User: My target is a bacterial YCII-related domain-containing protein, possibly just one domain of it, and my binder is an antibody Fv.

Target: MKFIINVIDDQSNSGRPAEMAEINKFNDQLRVNGQFIFAGGLASPESADVIDNRNDANLSTGKPLFANKENFSGFWLIQAESIDVARKLAFAGSKACNRKVELRPLLG

Starting Fv: VH: EVQLVQSGAEVKKPGSSVKVSCKASGYTSTKAINHWVRQAPGQGLEWIGEIVVVNGNTNYNQKFKDRATLTVDKSTSTAYMELSSLRSEDTAVYYCARLEYPEDSDEARHIWGQGTLVTVSS VL: DIQMTQSPSSVSASVGDRVTITCKASQGIFIFYAWYQQKPGKSPKLLIYAASTLASGVPSRFSDSGSGTDFTLTISSLQPEDFATYFCQQIFEFPYTFGGGTKVEIK

Modelled complex:
């Protein structure tokens, strides 16, 4: 089963070396357990662009979807045997990156 | 103590294939990734790819994707690297390396094999 | 591919000297790098993994600094067993590329 773990940031000055080392350890553990698919960081919300071209509307906002204090700042794509295993991984990921995360199953 | 023991040196002709073995001896964990790295004579290090032991998933350097095949046999704790369509520039020492998490520790072990010289000459 | 540019290519030094080796990544890699020592005829040996984490059994005279694109390995007081070639490697994205190496030689 596949899951996304979305990392949520409140725009604090983060990314300290100690946090990055814990993230690296978490990534290595995902990889050695066969649970790692992909991970990435996202640029700040100022780089977001909401596009709507339904019916050739040709709309581009140059803005994020929501103007919230909290925004997605990164993610893990993982593979796990069950949602119970994925939830344990999400707890470990949240601790490693020192951030709130949202766990969601992928369709399929 | 875990050691990686690689197969012996090989002399190959251009256009042939080579398969290098890398056996983990001692108490090993299936929570591991095997990496392959080569070093041409007098040159630096070049990463070939990796294989995740538990599921056999691979990641290749694009340079080798069409010629390199990484496999693992969990029953013998042996990883393999096969390189096909050999050329003279493939002459190098081929190393296996292993990132492993012991079952009783959250500290990784980083282990290197002794290397295998592959010489490609006509 | 991320290029790792290592300098100097060689350095002549005496026992007790402070030796600094630099590595520059072609893009930001945060702390996702490693340092290796290699003696002639031997396999590489890990010194530092994912910044500031010394591998088991590595003497405290080895240290690193840096983040982003510019990294250094420092040997605070060179010992006879430290004459070797040193490599950096980025472990941020595939392929995990190495620097060209720095040979530390007896003066």
């Amino acid at each position: 089963m596949k899951f996304i773990i979305n990392v949520i940031d409140d725009q604090s000055n983060s990314g300290r070396p100690a946090e990055m080392a814990e993230i690296n350890k978490f990534n290595d553990q995902l990889r050695v357990n066969g649970q790692f698919i992909f991970a990435g960081g996202l640029a700040s919300p100022e780089s977001a662009d909401v596009i709507d071209n339904r019916n050739d509307a040709n709309l581009s906002t140059g803005k994020p979807l929501f103007a919230n204090k909290e925004n997605f700042s990164g993610f893990w794509l993982i593979q796990a045997e069950s949602i119970d295993v994925a939830r344990k991984l999400a707890f470990a990921g949240s601790k490693a990156c020192n951030r709130k995360v949202e766990l969601r199953p992928l369709l399929g | 103590e875990v050691q990686l023991v690689q197969s012996g040196a090989e002399v190959k002709k251009p256009g042939s294939s080579v398969k290098v073995s890398c056996k983990a001896s001692g108490y090993t964990s299936t929570k591991a990734i095997n990496h392959w790295v080569r070093q041409a004579p007098g040159q630096g290090l070049e990463w070939i790819g990796e294989i995740v032991v538990v599921n056999g998933n691979t990641n290749y350097n694009q340079k080798f994707k069409d010629r390199a095949t990484l496999t693992v046999d969990k029953s013998t704790s042996t990883a393999y690297m096969e390189l096909s369509s050999l050329r003279s520039e493939d002459t190098a020492v081929y190393y296996c390396a292993r990132l492993e998490y012991p079952e009783d520790s959250d500290e990784a072990r980083h282990i290197w094999g002794q290397g295998t010289l592959v010489t490609v000459s006509s | 591919d991320i290029q790792m540019t290592q300098s100097p290519s060689s350095v002549s030094a005496s026992v007790g000297d402070r030796v600094t080796i630099t590595c520059k990544a072609s893009q930001g890699i945060f702390i996702f790098y490693a340092w290796y020592q290699q003696k002639p005829g031997k396999s590489p040996k890990l010194l530092i993994y994912a910044a500031s984490t010394l591998a088991s059994g590595v003497p405290s005279r080895f240290s690193d600094s840096g983040s982003g694109t510019d990294f250094t390995l420092t040997i605070s007081s060179l010992q006879p067993e430290d004459f070797a070639t040193y490599f950096c490697q980025q472990i941020f994205e595939f392929p995990y590329t190495f620097g060209g190496g720095t040979k530390v030689e007896i003066k």

Where is the site?

Reply: It is mostly helical, running from target P17 to G34. Every structure and change in binding described here is predicted, not measured. Numbering is sequential along each chain; I label binder residues heavy or light, and unlabelled ones are the target's.

At the start, light CDR1 covers M20, heavy CDR3 lies against K25, D28, Q29 and V32, and the other heavy loops meet R31 to N33. Each step is compared with the reference, the best design so far.

User: What happens to binding with heavy V52I + heavy Y101F?

Reply: It probably improves, and this becomes the reference. Heavy F101 keeps tyrosine's packing against D28, Q29 and V32 and adds K25. Heavy I52 grazes V32 as well as R31 and G34, while heavy K31 leaves N33. A snugger nonpolar fit may help, but this step cannot separate the substitutions.

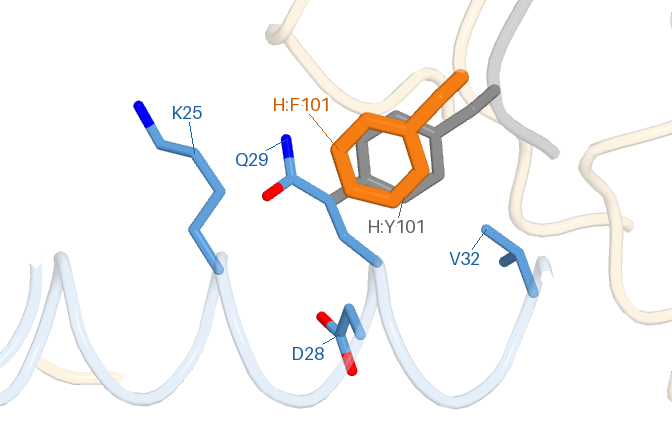
Heavy Y101F, with the old side chain gray, the new one orange, and target K25, D28, Q29 and V32 blue. Dashes in these pictures mark polar contacts in a single prediction; the text counts only contacts that most of the models share.

User: Claim: heavy E50Y binds better than the reference. Agree or disagree?

Reply: Disagree; it is predicted to bind far worse. Heavy E50 forms a salt bridge with R31, and the variant has no reliable bound structure. A bulky, neutral ring presumably cannot replace that charge pairing.

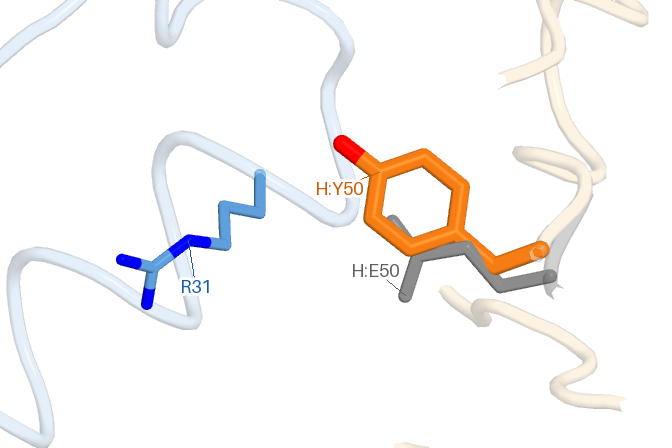
Heavy E50Y beside target R31.

User: Is heavy A32W + light Y96W likely to gain or lose affinity?

Reply: It is expected to lose a great deal. Heavy A32 only brushes V32, as light Y96 does R31. With both tryptophans, the Fv cannot be placed confidently. Crowding by either is plausible.

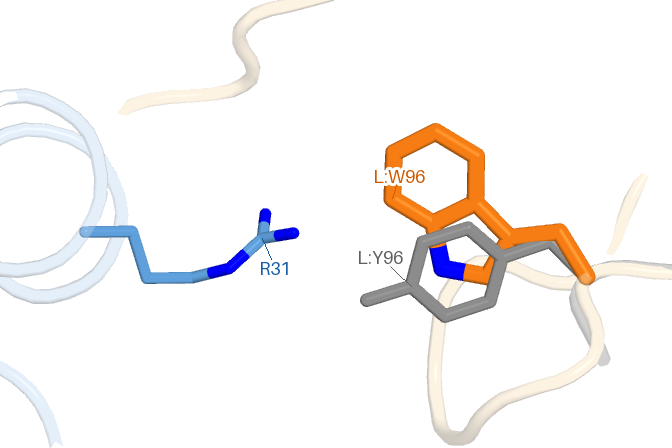
Light Y96W near target R31, with the variant laid onto the earlier pose.

User: Would you keep or drop heavy H35D + light Y96Q?

Reply: Either way; predicted binding hardly shifts, so the reference stays. Both original residues skim R31, and neither replacement holds a steady target contact. Those marginal contacts seem dispensable, at least in this combination.

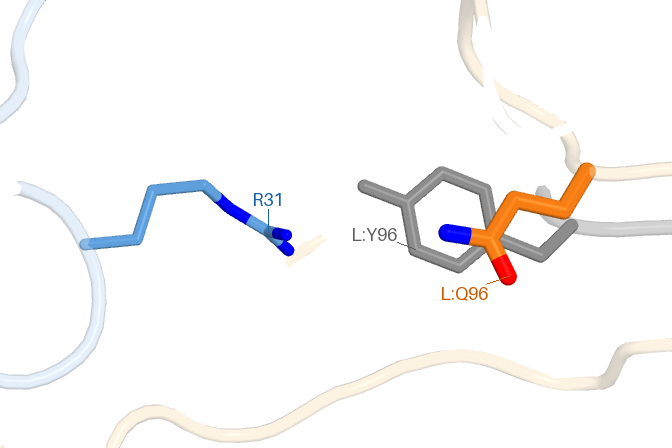
Light Y96Q beside target R31.

User: How does binding respond to heavy K31V?

Reply: It is predicted to deteriorate sharply. Heavy K31 rests against V32, whereas valine leaves no dependable pose. Lysine's long, flexible chain may offer reach that a short, branched one lacks.

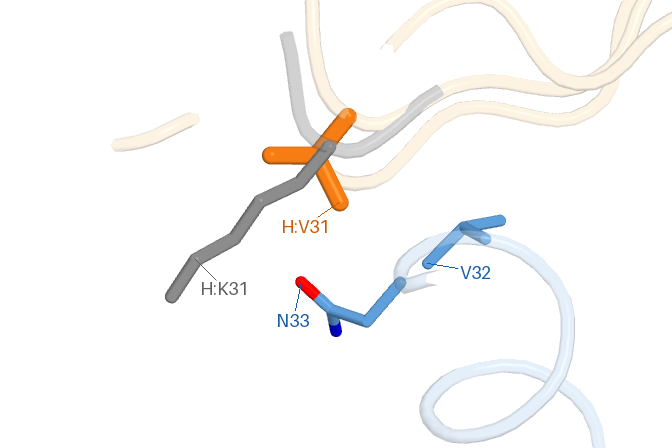
Heavy K31V with target V32 and N33.

User: Claim: heavy F101W beats the reference. Agree?

Reply: Disagree; modelled binding is worse. Tryptophan retains K25, Q29 and V32 but loses phenylalanine's packing against D28, although heavy K31 regains N33. The larger ring seems to fit the helix less well.

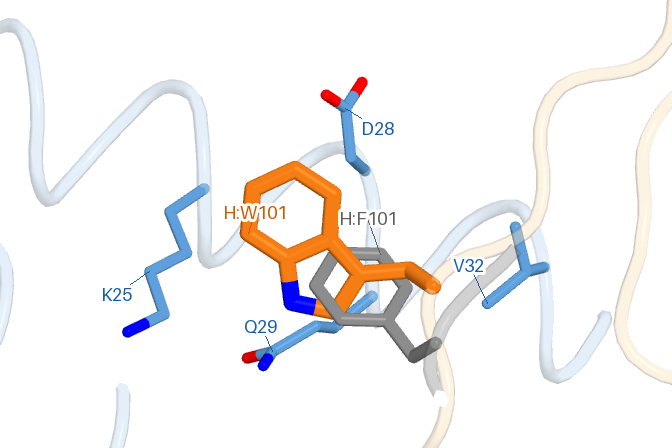
Heavy F101W with target K25, D28, Q29 and V32.

User: Assess whether heavy E50Y + light Y96R gains or loses affinity.

Reply: A large loss is predicted. The acid that pairs with R31 disappears, arginine replaces a tyrosine grazing that same positive residue, and no convincing complex emerges. Repulsion is possible, but heavy E50Y already does comparable harm alone.

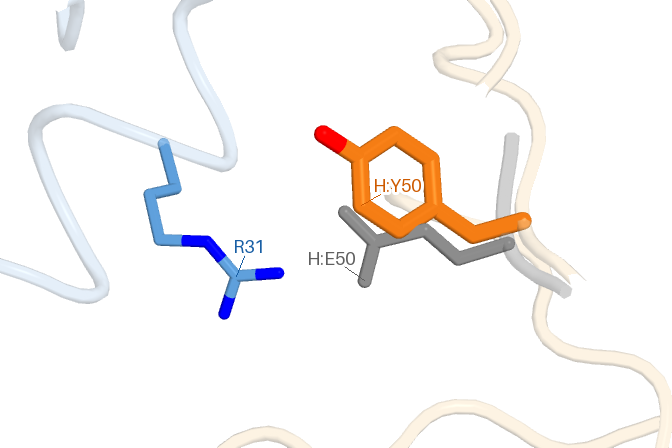
Heavy E50Y near target R31, with the variant laid onto the earlier pose.

User: Keep or drop heavy I33D + heavy F101I?

Reply: Drop it; computed binding suffers badly. Heavy I33 lies against R31 and V32, and heavy F101 spans K25 to V32, but the variant's placement is uncertain. Putting charge into a packed spot or removing the broad ring could each be responsible.

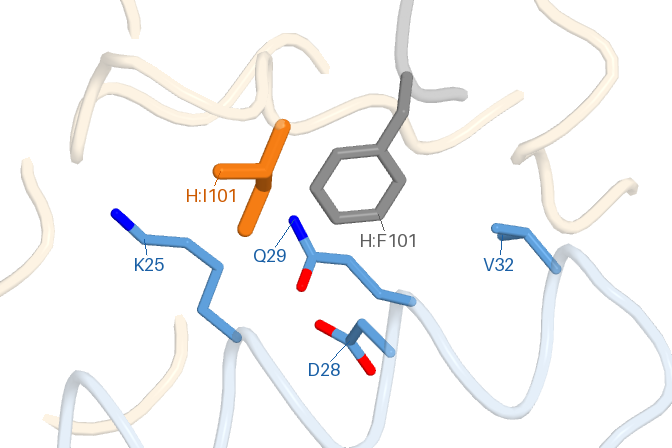
Heavy F101I with target K25, D28, Q29 and V32, overlaid on the earlier pose.

User: What happens when the binder carries light I31Y?

Reply: Predicted binding improves, making this the reference. Tyrosine sits against M20 as isoleucine does, while light A51 now also meets M20 and heavy K31 reaches N33. Aromatic rings pair well with methionine, which may explain the gain.

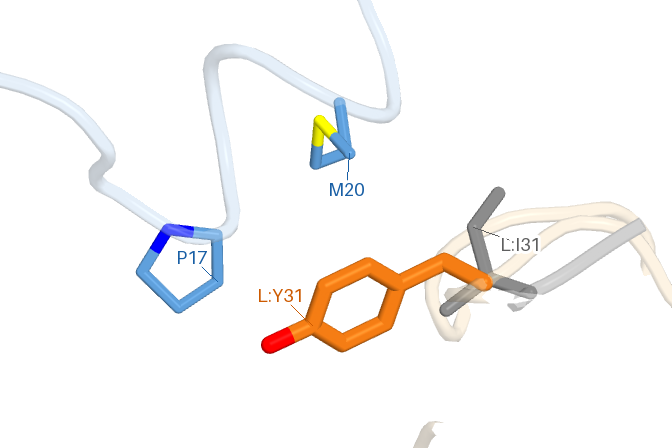
Light I31Y with target P17 and M20.

User: Claim: heavy E50D + light T53S is a better binder. Agree or disagree?

Reply: Disagree; it is modelled as far worse. Heavy D50 loses the R31 salt bridge, while light S53 brushes A21 just as threonine does. Elsewhere, packing rearranges: light F32 leaves N24, for example, and light F30 finds G41. Aspartate is probably too short, though the substitution is not tested alone.

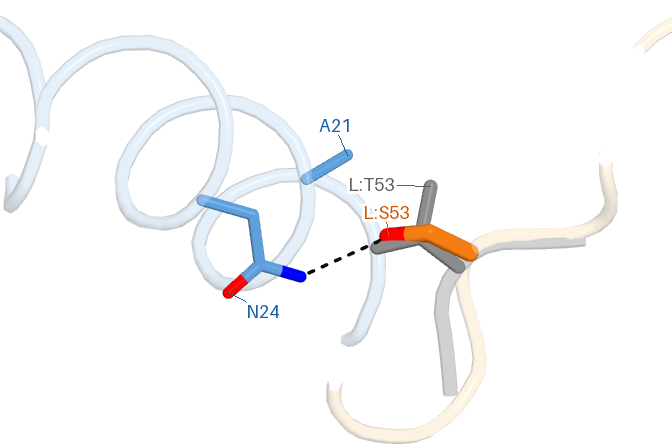
Light T53S with target A21 and N24, the old binder laid onto the new pose.

User: Is heavy K31A + heavy L99I likely to gain or lose affinity?

Reply: It is expected to lose heavily. Heavy K31 contacts V32 and N33, heavy L99 contacts D28, and the variant has no trustworthy pose. This fits the earlier cost of shortening heavy K31, though altered branching at heavy 99 may contribute.

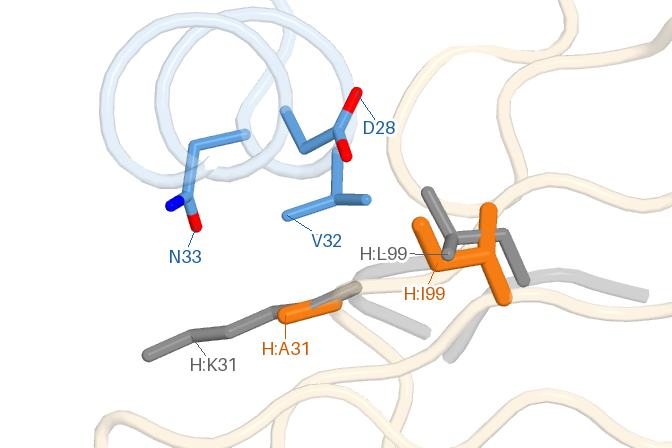
Heavy K31A + heavy L99I with target D28, V32 and N33.

User: Would you keep heavy I52V?

Reply: Drop it; predicted binding suffers greatly. Heavy I52 only grazes R31 and V32, yet restoring valine leaves no reliable complex. The extra methylene evidently matters in this background, but the contacts don't explain so large an effect.

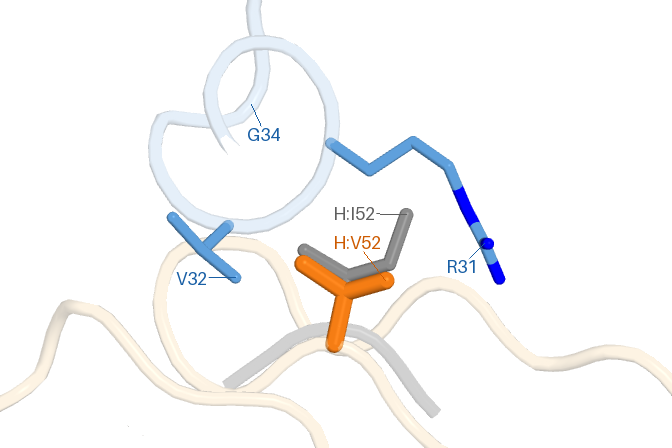
Heavy I52V with target R31, V32 and G34.

User: What does heavy N34T + light Y31N do to binding?

Reply: Computed binding deteriorates steeply. Heavy N34 has no steady target contact, light Y31 covers M20, and the variant cannot be positioned with confidence. Losing the ring is a plausible cause, though heavy N34 might support its own loop.

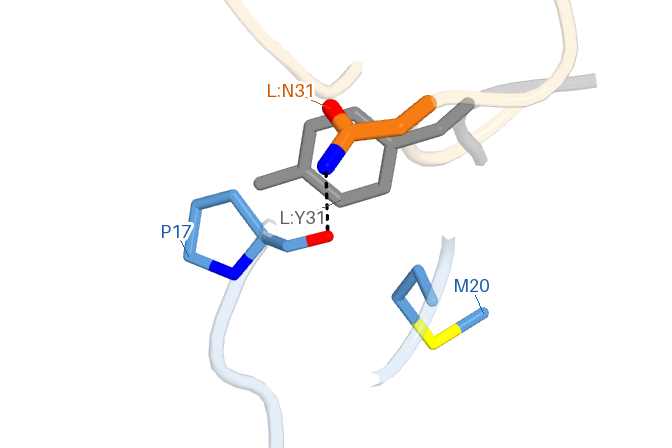
Light Y31N with target P17 and M20.

User: Claim: heavy I33L + light A51G outdoes the reference. Agree?

Reply: Disagree; it is predicted to bind worse. Heavy L33 still meets R31 and V32, but light G51 trades alanine's packing against M20 and A21 for glancing contact with P17 and A21. Heavy K31 leaves N33, while light Y96 gains a hydrogen bond to R31. The lost packing may outweigh that bond, but neither substitution is isolated.

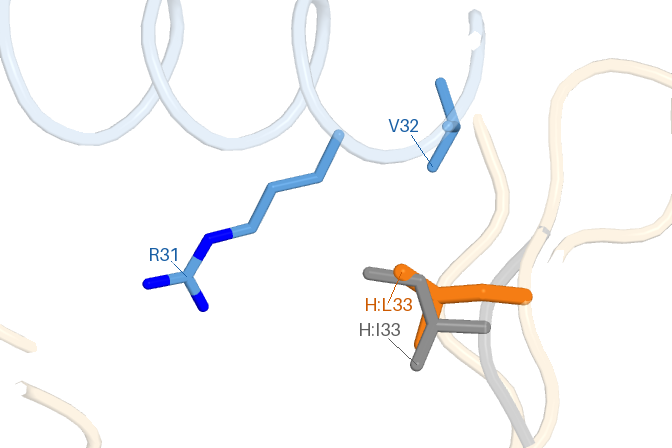
Heavy I33L with target R31 and V32.

User: Assess light Y31N alone: gain or loss?

Reply: A large loss of affinity is expected. Asparagine still touches M20 and adds a hydrogen bond to N24, but the interface shifts: light F30 meets G40 and G41, and heavy E50 loses its R31 salt bridge. A large, mostly nonpolar side chain here may keep the whole Fv seated.

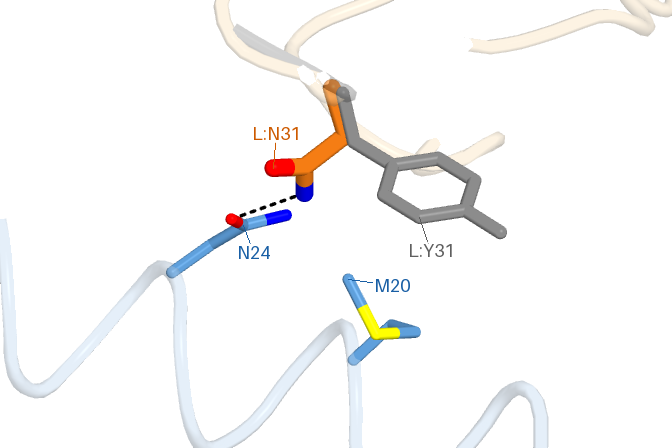
Light Y31N with target M20 and N24, the old binder laid onto the new pose.

User: Keep or drop light F32R?

Reply: Keep it; predicted binding improves, and it becomes the reference. Arginine preserves phenylalanine's packing against N24, adds a hydrogen bond to it and forms a salt bridge with D28, although heavy K31 leaves N33. A long, positively charged side chain appears to suit this polar, acidic patch.

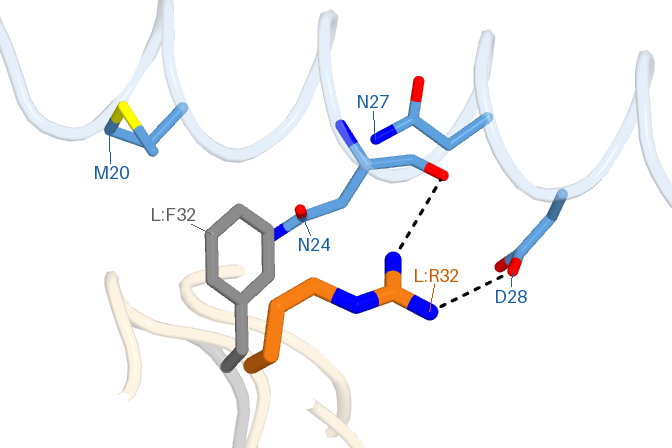
Light F32R with target M20, N24, N27 and D28.

User: Which design is best overall?

Reply: The one carrying heavy V52I + heavy Y101F + light I31Y + light F32R. It is predicted to bind far better than the start, with moderate confidence in its interface.

Final Fv: VH: EVQLVQSGAEVKKPGSSVKVSCKASGYTSTKAINHWVRQAPGQGLEWIGEIIVVNGNTNYNQKFKDRATLTVDKSTSTAYMELSSLRSEDTAVYYCARLEFPEDSDEARHIWGQGTLVTVSS VL: DIQMTQSPSSVSASVGDRVTITCKASQGIFYRYAWYQQKPGKSPKLLIYAASTLASGVPSRFSDSGSGTDFTLTISSLQPEDFATYFCQQIFEFPYTFGGGTKVEIK

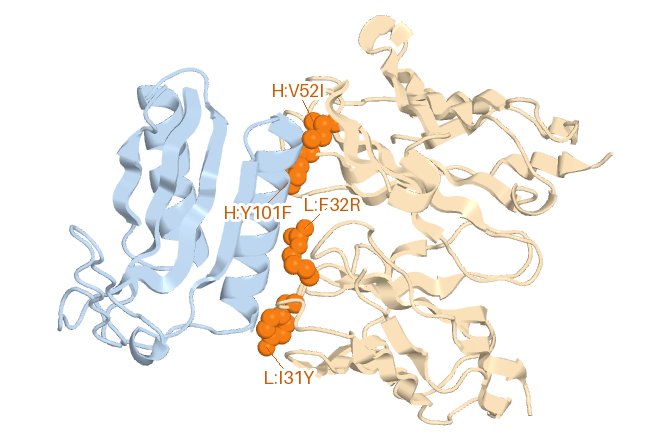
The whole final complex, target pale blue and binder pale orange, with side chains that differ from the start as orange spheres.

User: What does this target want from a binder?

Reply: The predictions favor close packing along the helix, with partners for its charges. Glutamate at heavy 50 pairs with R31, and arginine at light 32 engages N24 and D28, supported by light Y49 and light A50. Heavy E107 pairs with K25, though that position is untested.

For packing, they favor phenylalanine at heavy 101, tyrosine at light 31 over M20, and lysine at heavy 31 and isoleucine at heavy 52 near V32. Heavy I33 and heavy L99 also line the interface, but are only varied alongside other positions.

They argue against removing the charge or reach of heavy E50, shortening heavy K31 or heavy I52, enlarging heavy F101 to tryptophan, or making light 31 small and polar, even for an extra hydrogen bond.